Engineer: How does a nanobody grip a surface where greasy helix faces and a strand's polar backbone lie among charged side chains? The target is a bacterial polymerase nucleotidyl transferase domain-containing protein.

Target sequence: MSPPDRLKHILNEYLQGIREALGHELDSLVLYGSQARGEATDESDIDVLCIMRGPFDYGELILKTGEVSAELSLKHEVVISTAFVTRSDYESRNTPFLMNVRREAVTI

Starting nanobody: EVQLVESGGGLVKPGGSLRLSCAASGFTSDDDDDFWFRQAPGKEREFVSAIDYDGDTYYADSVKGRFTISRDNAKNSLYLQMNSLRAEDTAVYYCVTLIHTGNVIFQYWGQGTLVTVSS

Computed backbone of the complex, before any changes:
């Protein structure tokens, strides 16, 4: 399987798992970082931002999503790095991080 | 990037003790929340303990009085001292760090370390 096909396969599995875990709380899932820019190497993390419909509880979030991330990271021998933000903040905040993600992100 | 590596797991008899460590690399932060979670075979992952950015500690009822979480910010390390271990403590133990930056929550997980409590 070519590297782009392998990445697509991993992201599809991740999206399925995260949508099952978060349900309606998940607004969208975007890829950012070197994978989104097409600059990734074999050692690059897969950087994913979960955009949430509204405010969320951190402890509940860890319990719902941690197994998905850990299982896929182990299965595929990759590092999946997950970040979380509300849709409201994603659209309105002009931090360096969020401005960069809005510019480079690929909706999954 | 950020990496978390757990160590200190192993086989121990009931009533014994283990000390788990989680070494963090790739960042320095004073505003993180650190957690231990565990997952027993065939069961869902469950909360064990937390230490928040203010240094306040929290424990699941099943481990209160037996487990102690601590953090050494100079070493970027998180610890779990586990005393009076029981068979039901058998699980893979994971460290988790939440880093808060600009209303974004970055969640990082370690790979886990296996603790087996058996005669």
């Amino acid at each position: 399987m070519s590297p782009p096909d392998r990445l697509k396969h991993i992201l599809n599995e991740y999206l399925q798992g995260i949508r099952e875990a978060l349900g309606h709380e998940l607004d969208s899932l975007v890829l950012y970082g070197s994978q989104a820019r097409g600059e990734a190497t074999d050692e690059s993390d897969i950087d994913v931002l979960c955009i949430m419909r509204g405010p969320f509880d951190y402890g509940e979030l860890i319990l719902k999503t941690g197994e998905v991330s850990a299982e896929l990271s182990l299965k595929h021998e990759v590092v999946i790095s997950t970040a979380f933000v509300t849709r409201s903040d994603y659209e309105s905040r002009n931090t360096p991080f969020l401005m960069n993600v809005r510019r480079e992100a690929v909706t999954i | 990037e950020v990496q978390l590596v757990e160590s200190g797991g192993g086989l121990v008899k009931p009533g014994g003790s283990l000390r788990l460590s989680c070494a963090a690399s790739g960042f320095t932060s004073d505003d993180d929340d650190d957690f231990w979670f565990r997952q027993a075979p065939g069961k869902e992952r469950e909360f064990v303990s937390a230490i928040d950015y203010d240094g306040d500690t929290y424990y699941a009822d099943s481990v209160k009085g037996r487990f102690t979480i601590s953090r050494d910010n100079a070493k970027n390390s998180l610890y779990l001292q586990m005393n009076s271990l029981r068979a039901e403590d058998t699980a893979v133990y994971y460290c988790v760090t939440l880093i808060h930056t600009g209303n974004v929550i970055f969640q990082y997980w370690g790979q886990g370390t296996l603790v087996t409590v058996s005669s």

Analyst: It has to cover hydrophobic surface without stranding polar groups. The structures and binding effects here are model predictions, so experiments might show otherwise. Numbering is sequential along each chain, with no antibody scheme.

Engineer: What does F106Y/Q107F do in the binder's CDR3?

Analyst: It comes out far behind the starting parent sequence in the prediction. Originally, F106 rests on target A83 and F97, while Q107 touches target I62 and F84 and hydrogen-bonds to target T82, backbone to backbone. The mutant has no reliable pose, leaving the cause open.

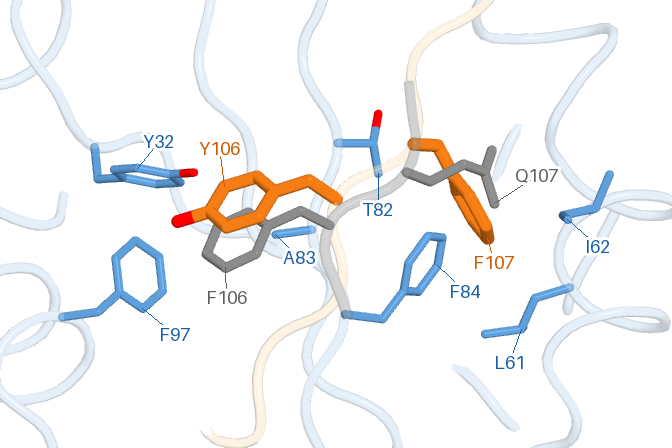
F106Y/Q107F, with old side chains gray, new ones orange, and target residues including I62, A83, F84 and F97 blue. In every panel, a dashed line is a polar contact in that particular model; the text follows the consensus of the predictions, so the two can differ.

Engineer: And L98V, also in CDR3?

Analyst: The prediction puts it about level. Valine keeps leucine's contacts with Y58 and I62 on a target helix, so a somewhat smaller hydrophobe appears adequate. The parent sequence stays.

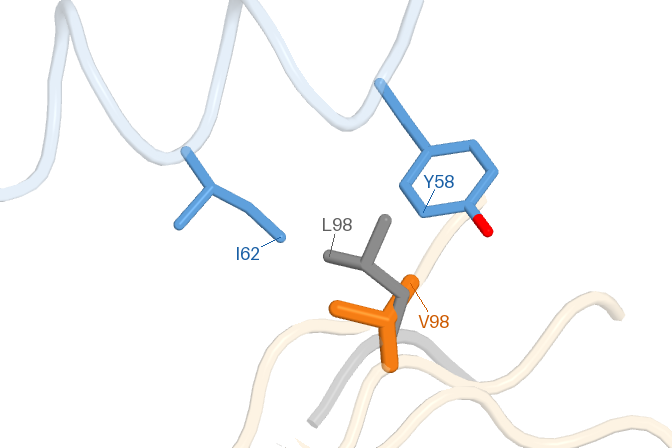
L98V beside target Y58 and I62.

Engineer: What about L98K?

Analyst: That design falls far behind in the prediction and cannot be placed confidently. Burying lysine's charge against target Y58 and I62 would plausibly be costly.

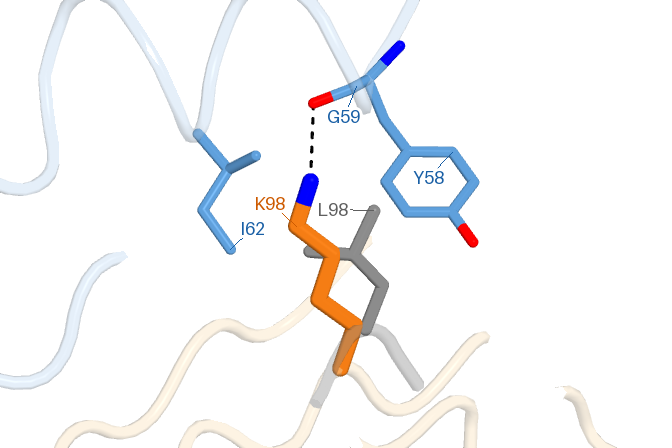
L98K with target Y58, G59 and I62.

Engineer: How does T101D/I105V fare in that loop?

Analyst: It comes out ahead in the prediction and becomes the parent sequence. D101 grazes target F97, where threonine had no lasting contact. Like isoleucine, V105 meets target F56 and Y58 and pairs its backbone with target F84. Such similar contacts explain little, and neither mutation can claim the gain.

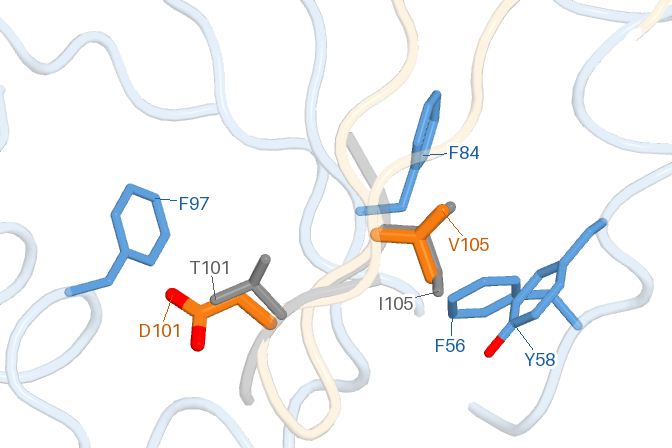
T101D/I105V with target F56, Y58, F84 and F97.

Engineer: Then F35I/V105Y?

Analyst: The pair lands behind in the prediction, without a dependable pose. In the parent sequence, CDR1's F35 covers target I62. Losing that ring or crowding tyrosine against target F56 and Y58 could be responsible.

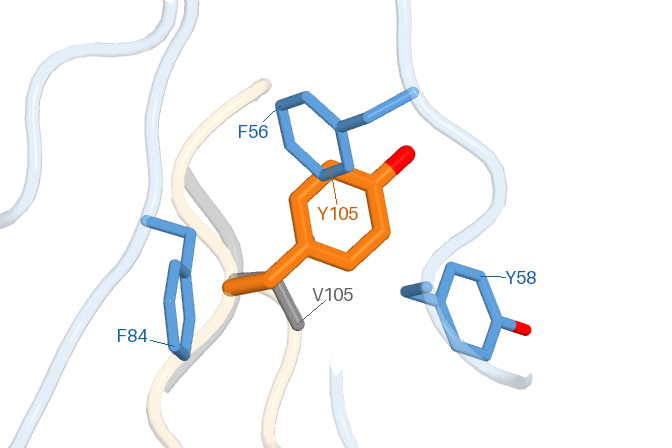
V105Y near target F56, Y58 and F84.

Engineer: What happens with L98I/N103D?

Analyst: It roughly ties in the prediction and is not kept. I98 still meets target Y58 and I62. In CDR3, position 103 trades a hydrogen bond to target D89 for a salt bridge to target R93, but repulsion from that same D89 may cancel the benefit.

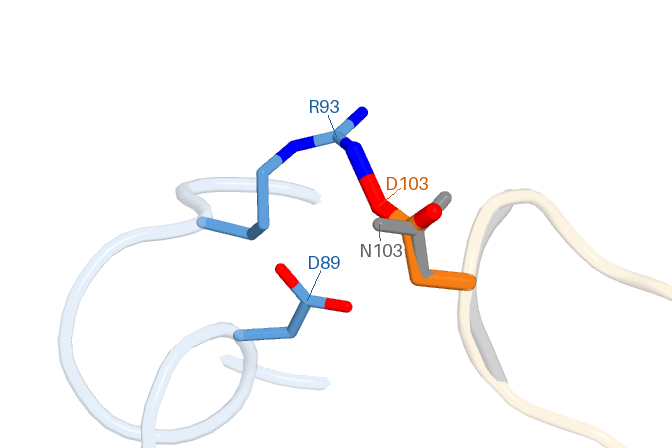
N103D beside target D89 and R93.

Engineer: And Q107Y alone?

Analyst: This one comes out far ahead in the prediction and is carried forward. Tyrosine keeps glutamine's contacts with target I62 and F84, adds target L61 and G66, and hydrogen-bonds to target T65 and the G66 backbone. The backbone bond to target T82 goes. A ring with a polar tip seems to suit this spot between helix and strand.

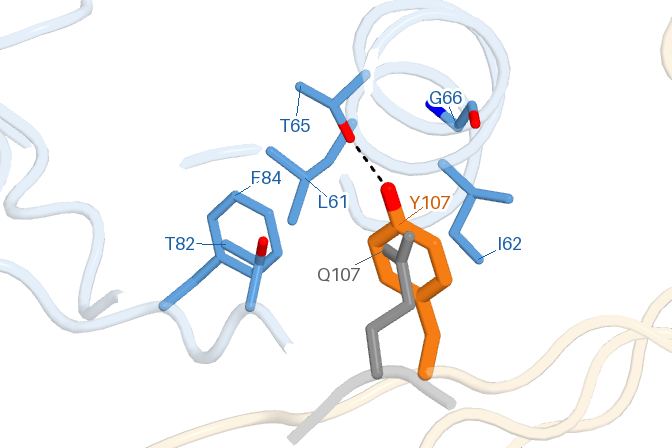
Q107Y among target L61, I62, T65, G66, T82 and F84.

Engineer: What does N103P/Y107Q give?

Analyst: It ends up behind in the prediction. Proline touches target V85, D89 and R93 but lacks asparagine's hydrogen bonds. Glutamine regains the target T82 bond while losing target L61 and G66. Undoing the tyrosine probably contributes.

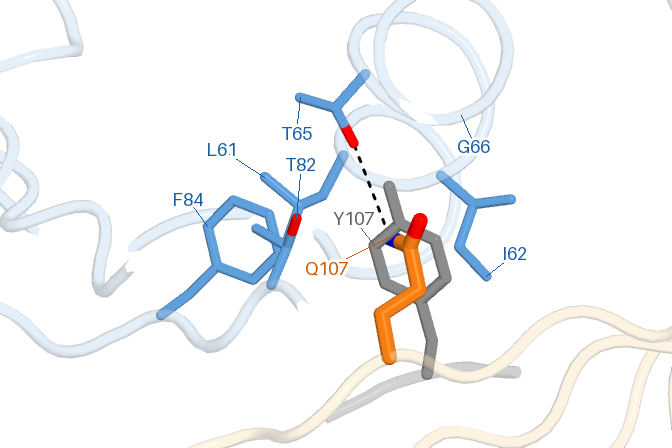
Y107Q with target L61, I62, T65, G66, T82 and F84.

Engineer: How about L98A?

Analyst: Alanine is far behind in the prediction. It scarcely reaches target Y58 and I62, and binder F35 and V96 lose their respective contacts with them. Since valine is tolerated, this position apparently needs a minimum of hydrophobic bulk.

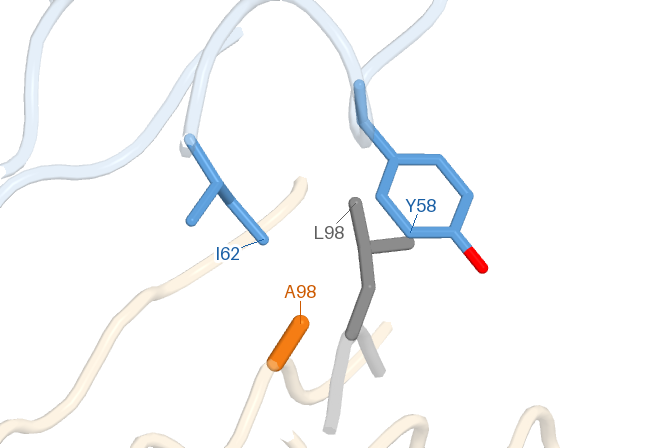
L98A beside target Y58 and I62.

Engineer: And L98I/V105L?

Analyst: The prediction leaves it far behind. I98 retains its contacts, but L105 loses target F56, and binder F35 loses target Y58 and G59. L98I appeared in a level design, so I suspect leucine's shape at 105, though it is not isolated.

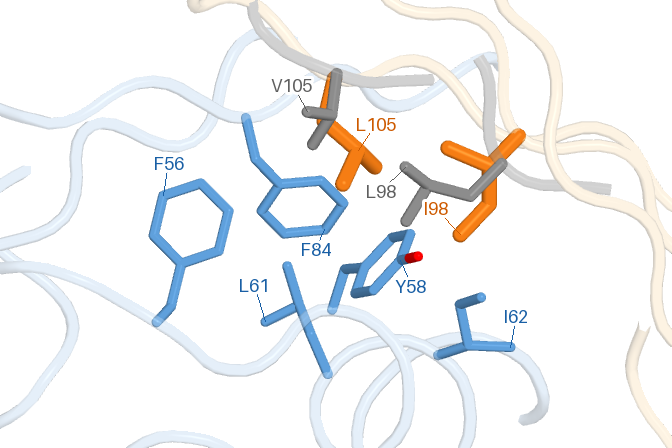
L98I/V105L with target F56, Y58, I62 and F84.

Engineer: What about H100G/Y107F, both in CDR3?

Analyst: Together they come out far behind in the prediction. Glycine gives up histidine's contact with target Y58 and may loosen the loop. F107 still lies against target L61, I62 and F84, but the hydrogen bonds to target T65 and G66 disappear with the hydroxyl. Either loss could matter.

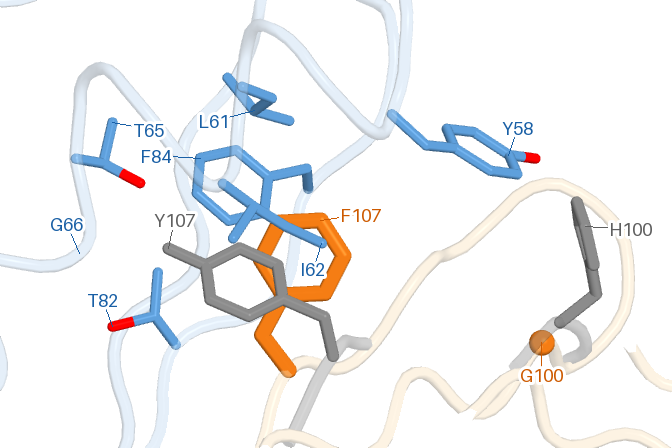
H100G/Y107F with target Y58, I62, T65, G66 and F84.

Engineer: Where does V96D/H100L rank?

Analyst: Far behind in the prediction. L100 still touches target Y58, whereas D96, early in CDR3, loses valine's contact with target I62. Binder Y107 also loses its bond to target T65. A carboxylate beside a greasy patch is a plausible cause.

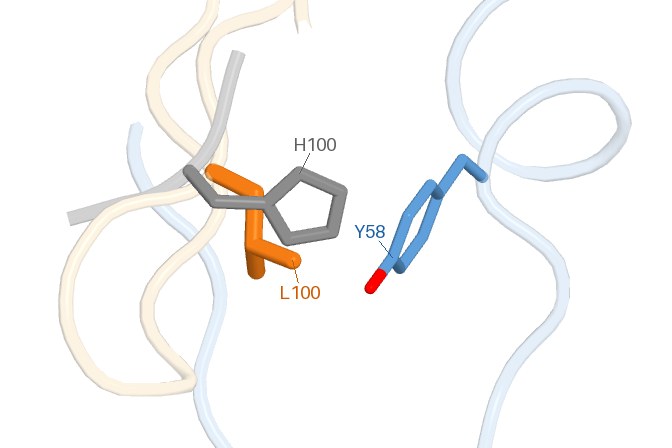
H100L beside target Y58.

Engineer: And Y58S/D101F, which changes the binder's own Y58?

Analyst: It moves ahead in the prediction, giving a new parent sequence. F101 settles against target F97, which aspartate only brushed. Binder position 58, in CDR2, has no stable target contact before or after. Aromatic packing may explain the gain, but the mutations are not separated.

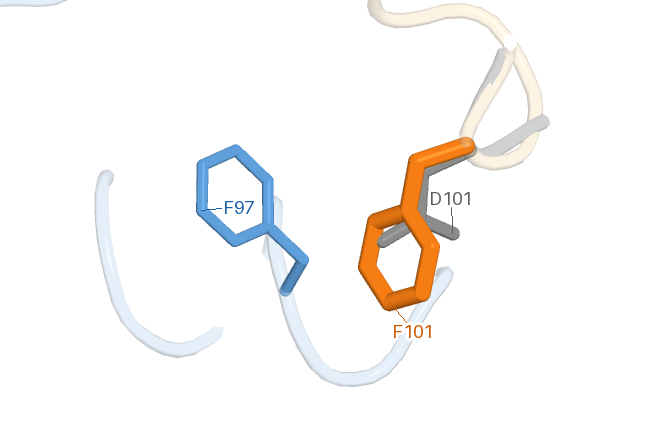
D101F beside target F97.

Engineer: What follows from H100F/V105S?

Analyst: The design drops far behind in the prediction. F100 keeps target Y58, but S105 loses packing against target F56 and F84 despite keeping its backbone bond. Binder F101 also leaves target F97. Serine may be too small and polar for these aromatic neighbours.

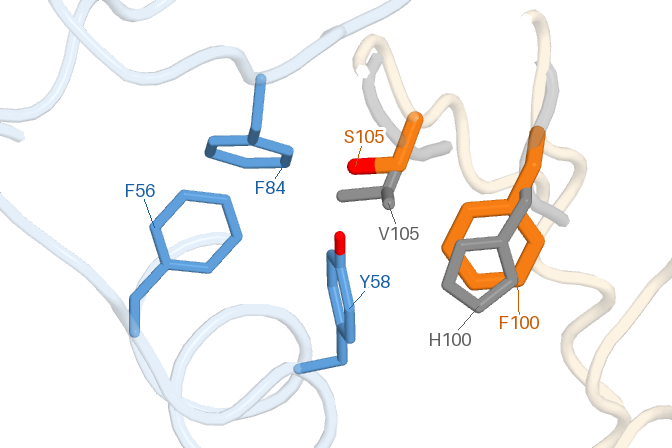
H100F/V105S with target F56, Y58 and F84.

Engineer: And N103P/V105A?

Analyst: That comes out behind in the prediction. P103 gains contact with target V85 but loses the hydrogen bond to target R93. A105 keeps the backbone bond yet no longer packs against target F56 or F84, suggesting it underfills the space. Both mutations may contribute.

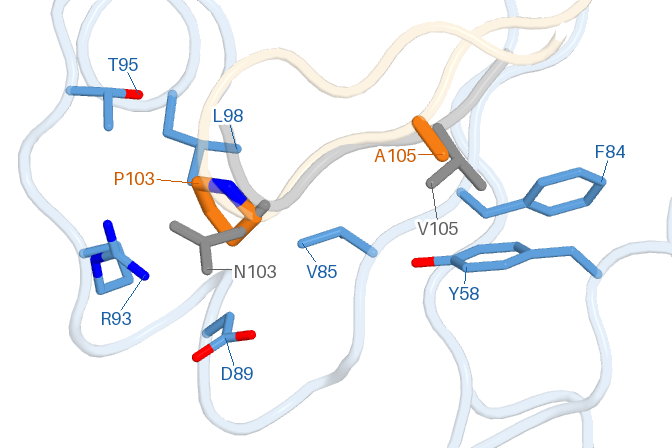
N103P/V105A with target Y58, F84, V85, D89 and R93.

Engineer: How does H100P/Y107Q compare?

Analyst: It trails far behind in the prediction. Proline only skims target Y58, which histidine covered. Glutamine recovers the target T82 backbone bond but loses tyrosine's contacts with target I62, T65 and G66, so both mutations seem to reduce the hold on that helix.

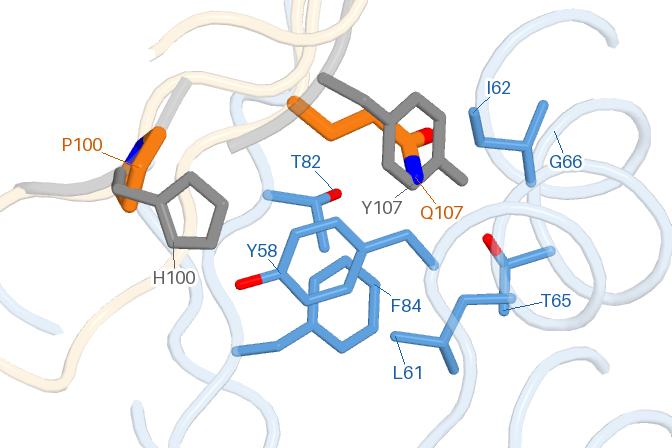
H100P/Y107Q with target Y58, I62, T65, G66 and T82.

Engineer: What about N103Y/Y107T?

Analyst: The prediction places it far behind. Y103 reaches target T95 but drops the hydrogen bond to target R93. T107 bonds to target T82 and touches target F84, apparently too short to reach the helix as tyrosine does. Each mutation's share is unknown.

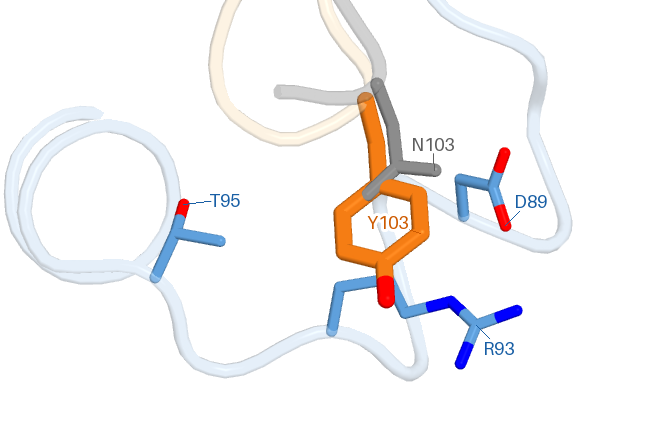
N103Y near target D89, R93 and T95.

Engineer: Which design is best overall?

Analyst: The one carrying Y58S/T101F/I105V/Q107Y, far ahead of the start in the prediction, with a confidently modelled interface.

Its sequence: EVQLVESGGGLVKPGGSLRLSCAASGFTSDDDDDFWFRQAPGKEREFVSAIDYDGDTSYADSVKGRFTISRDNAKNSLYLQMNSLRAEDTAVYYCVTLIHFGNVVFYYWGQGTLVTVSS

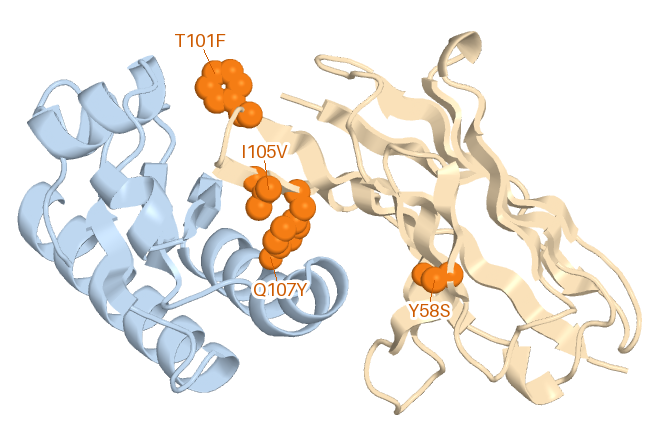
The final complex, target pale blue and binder pale orange, with side chains changed from the start as orange spheres.

Engineer: So what does this target want from a binder?

Analyst: The predictions favor hydrophobic cover over the target helix bearing Y58 and I62, supplied by binder F35, V96, L98 and H100, with framework F37 and W109. Binder V104 to F106 lie along the target strand, with a compact valine at 105 combining packing and a backbone bond.

Tyrosine at binder 107 has the clearest support, offering both a ring and hydrogen bonds. On evidence from paired mutations only, the predictions also favor an aromatic at 101 against target F97 and a polar side chain at 103 near target R93.

They disfavor lysine or alanine at binder 98 and, less certainly, charge at 96, glycine or proline at 100, and serine, alanine, leucine or tyrosine at 105.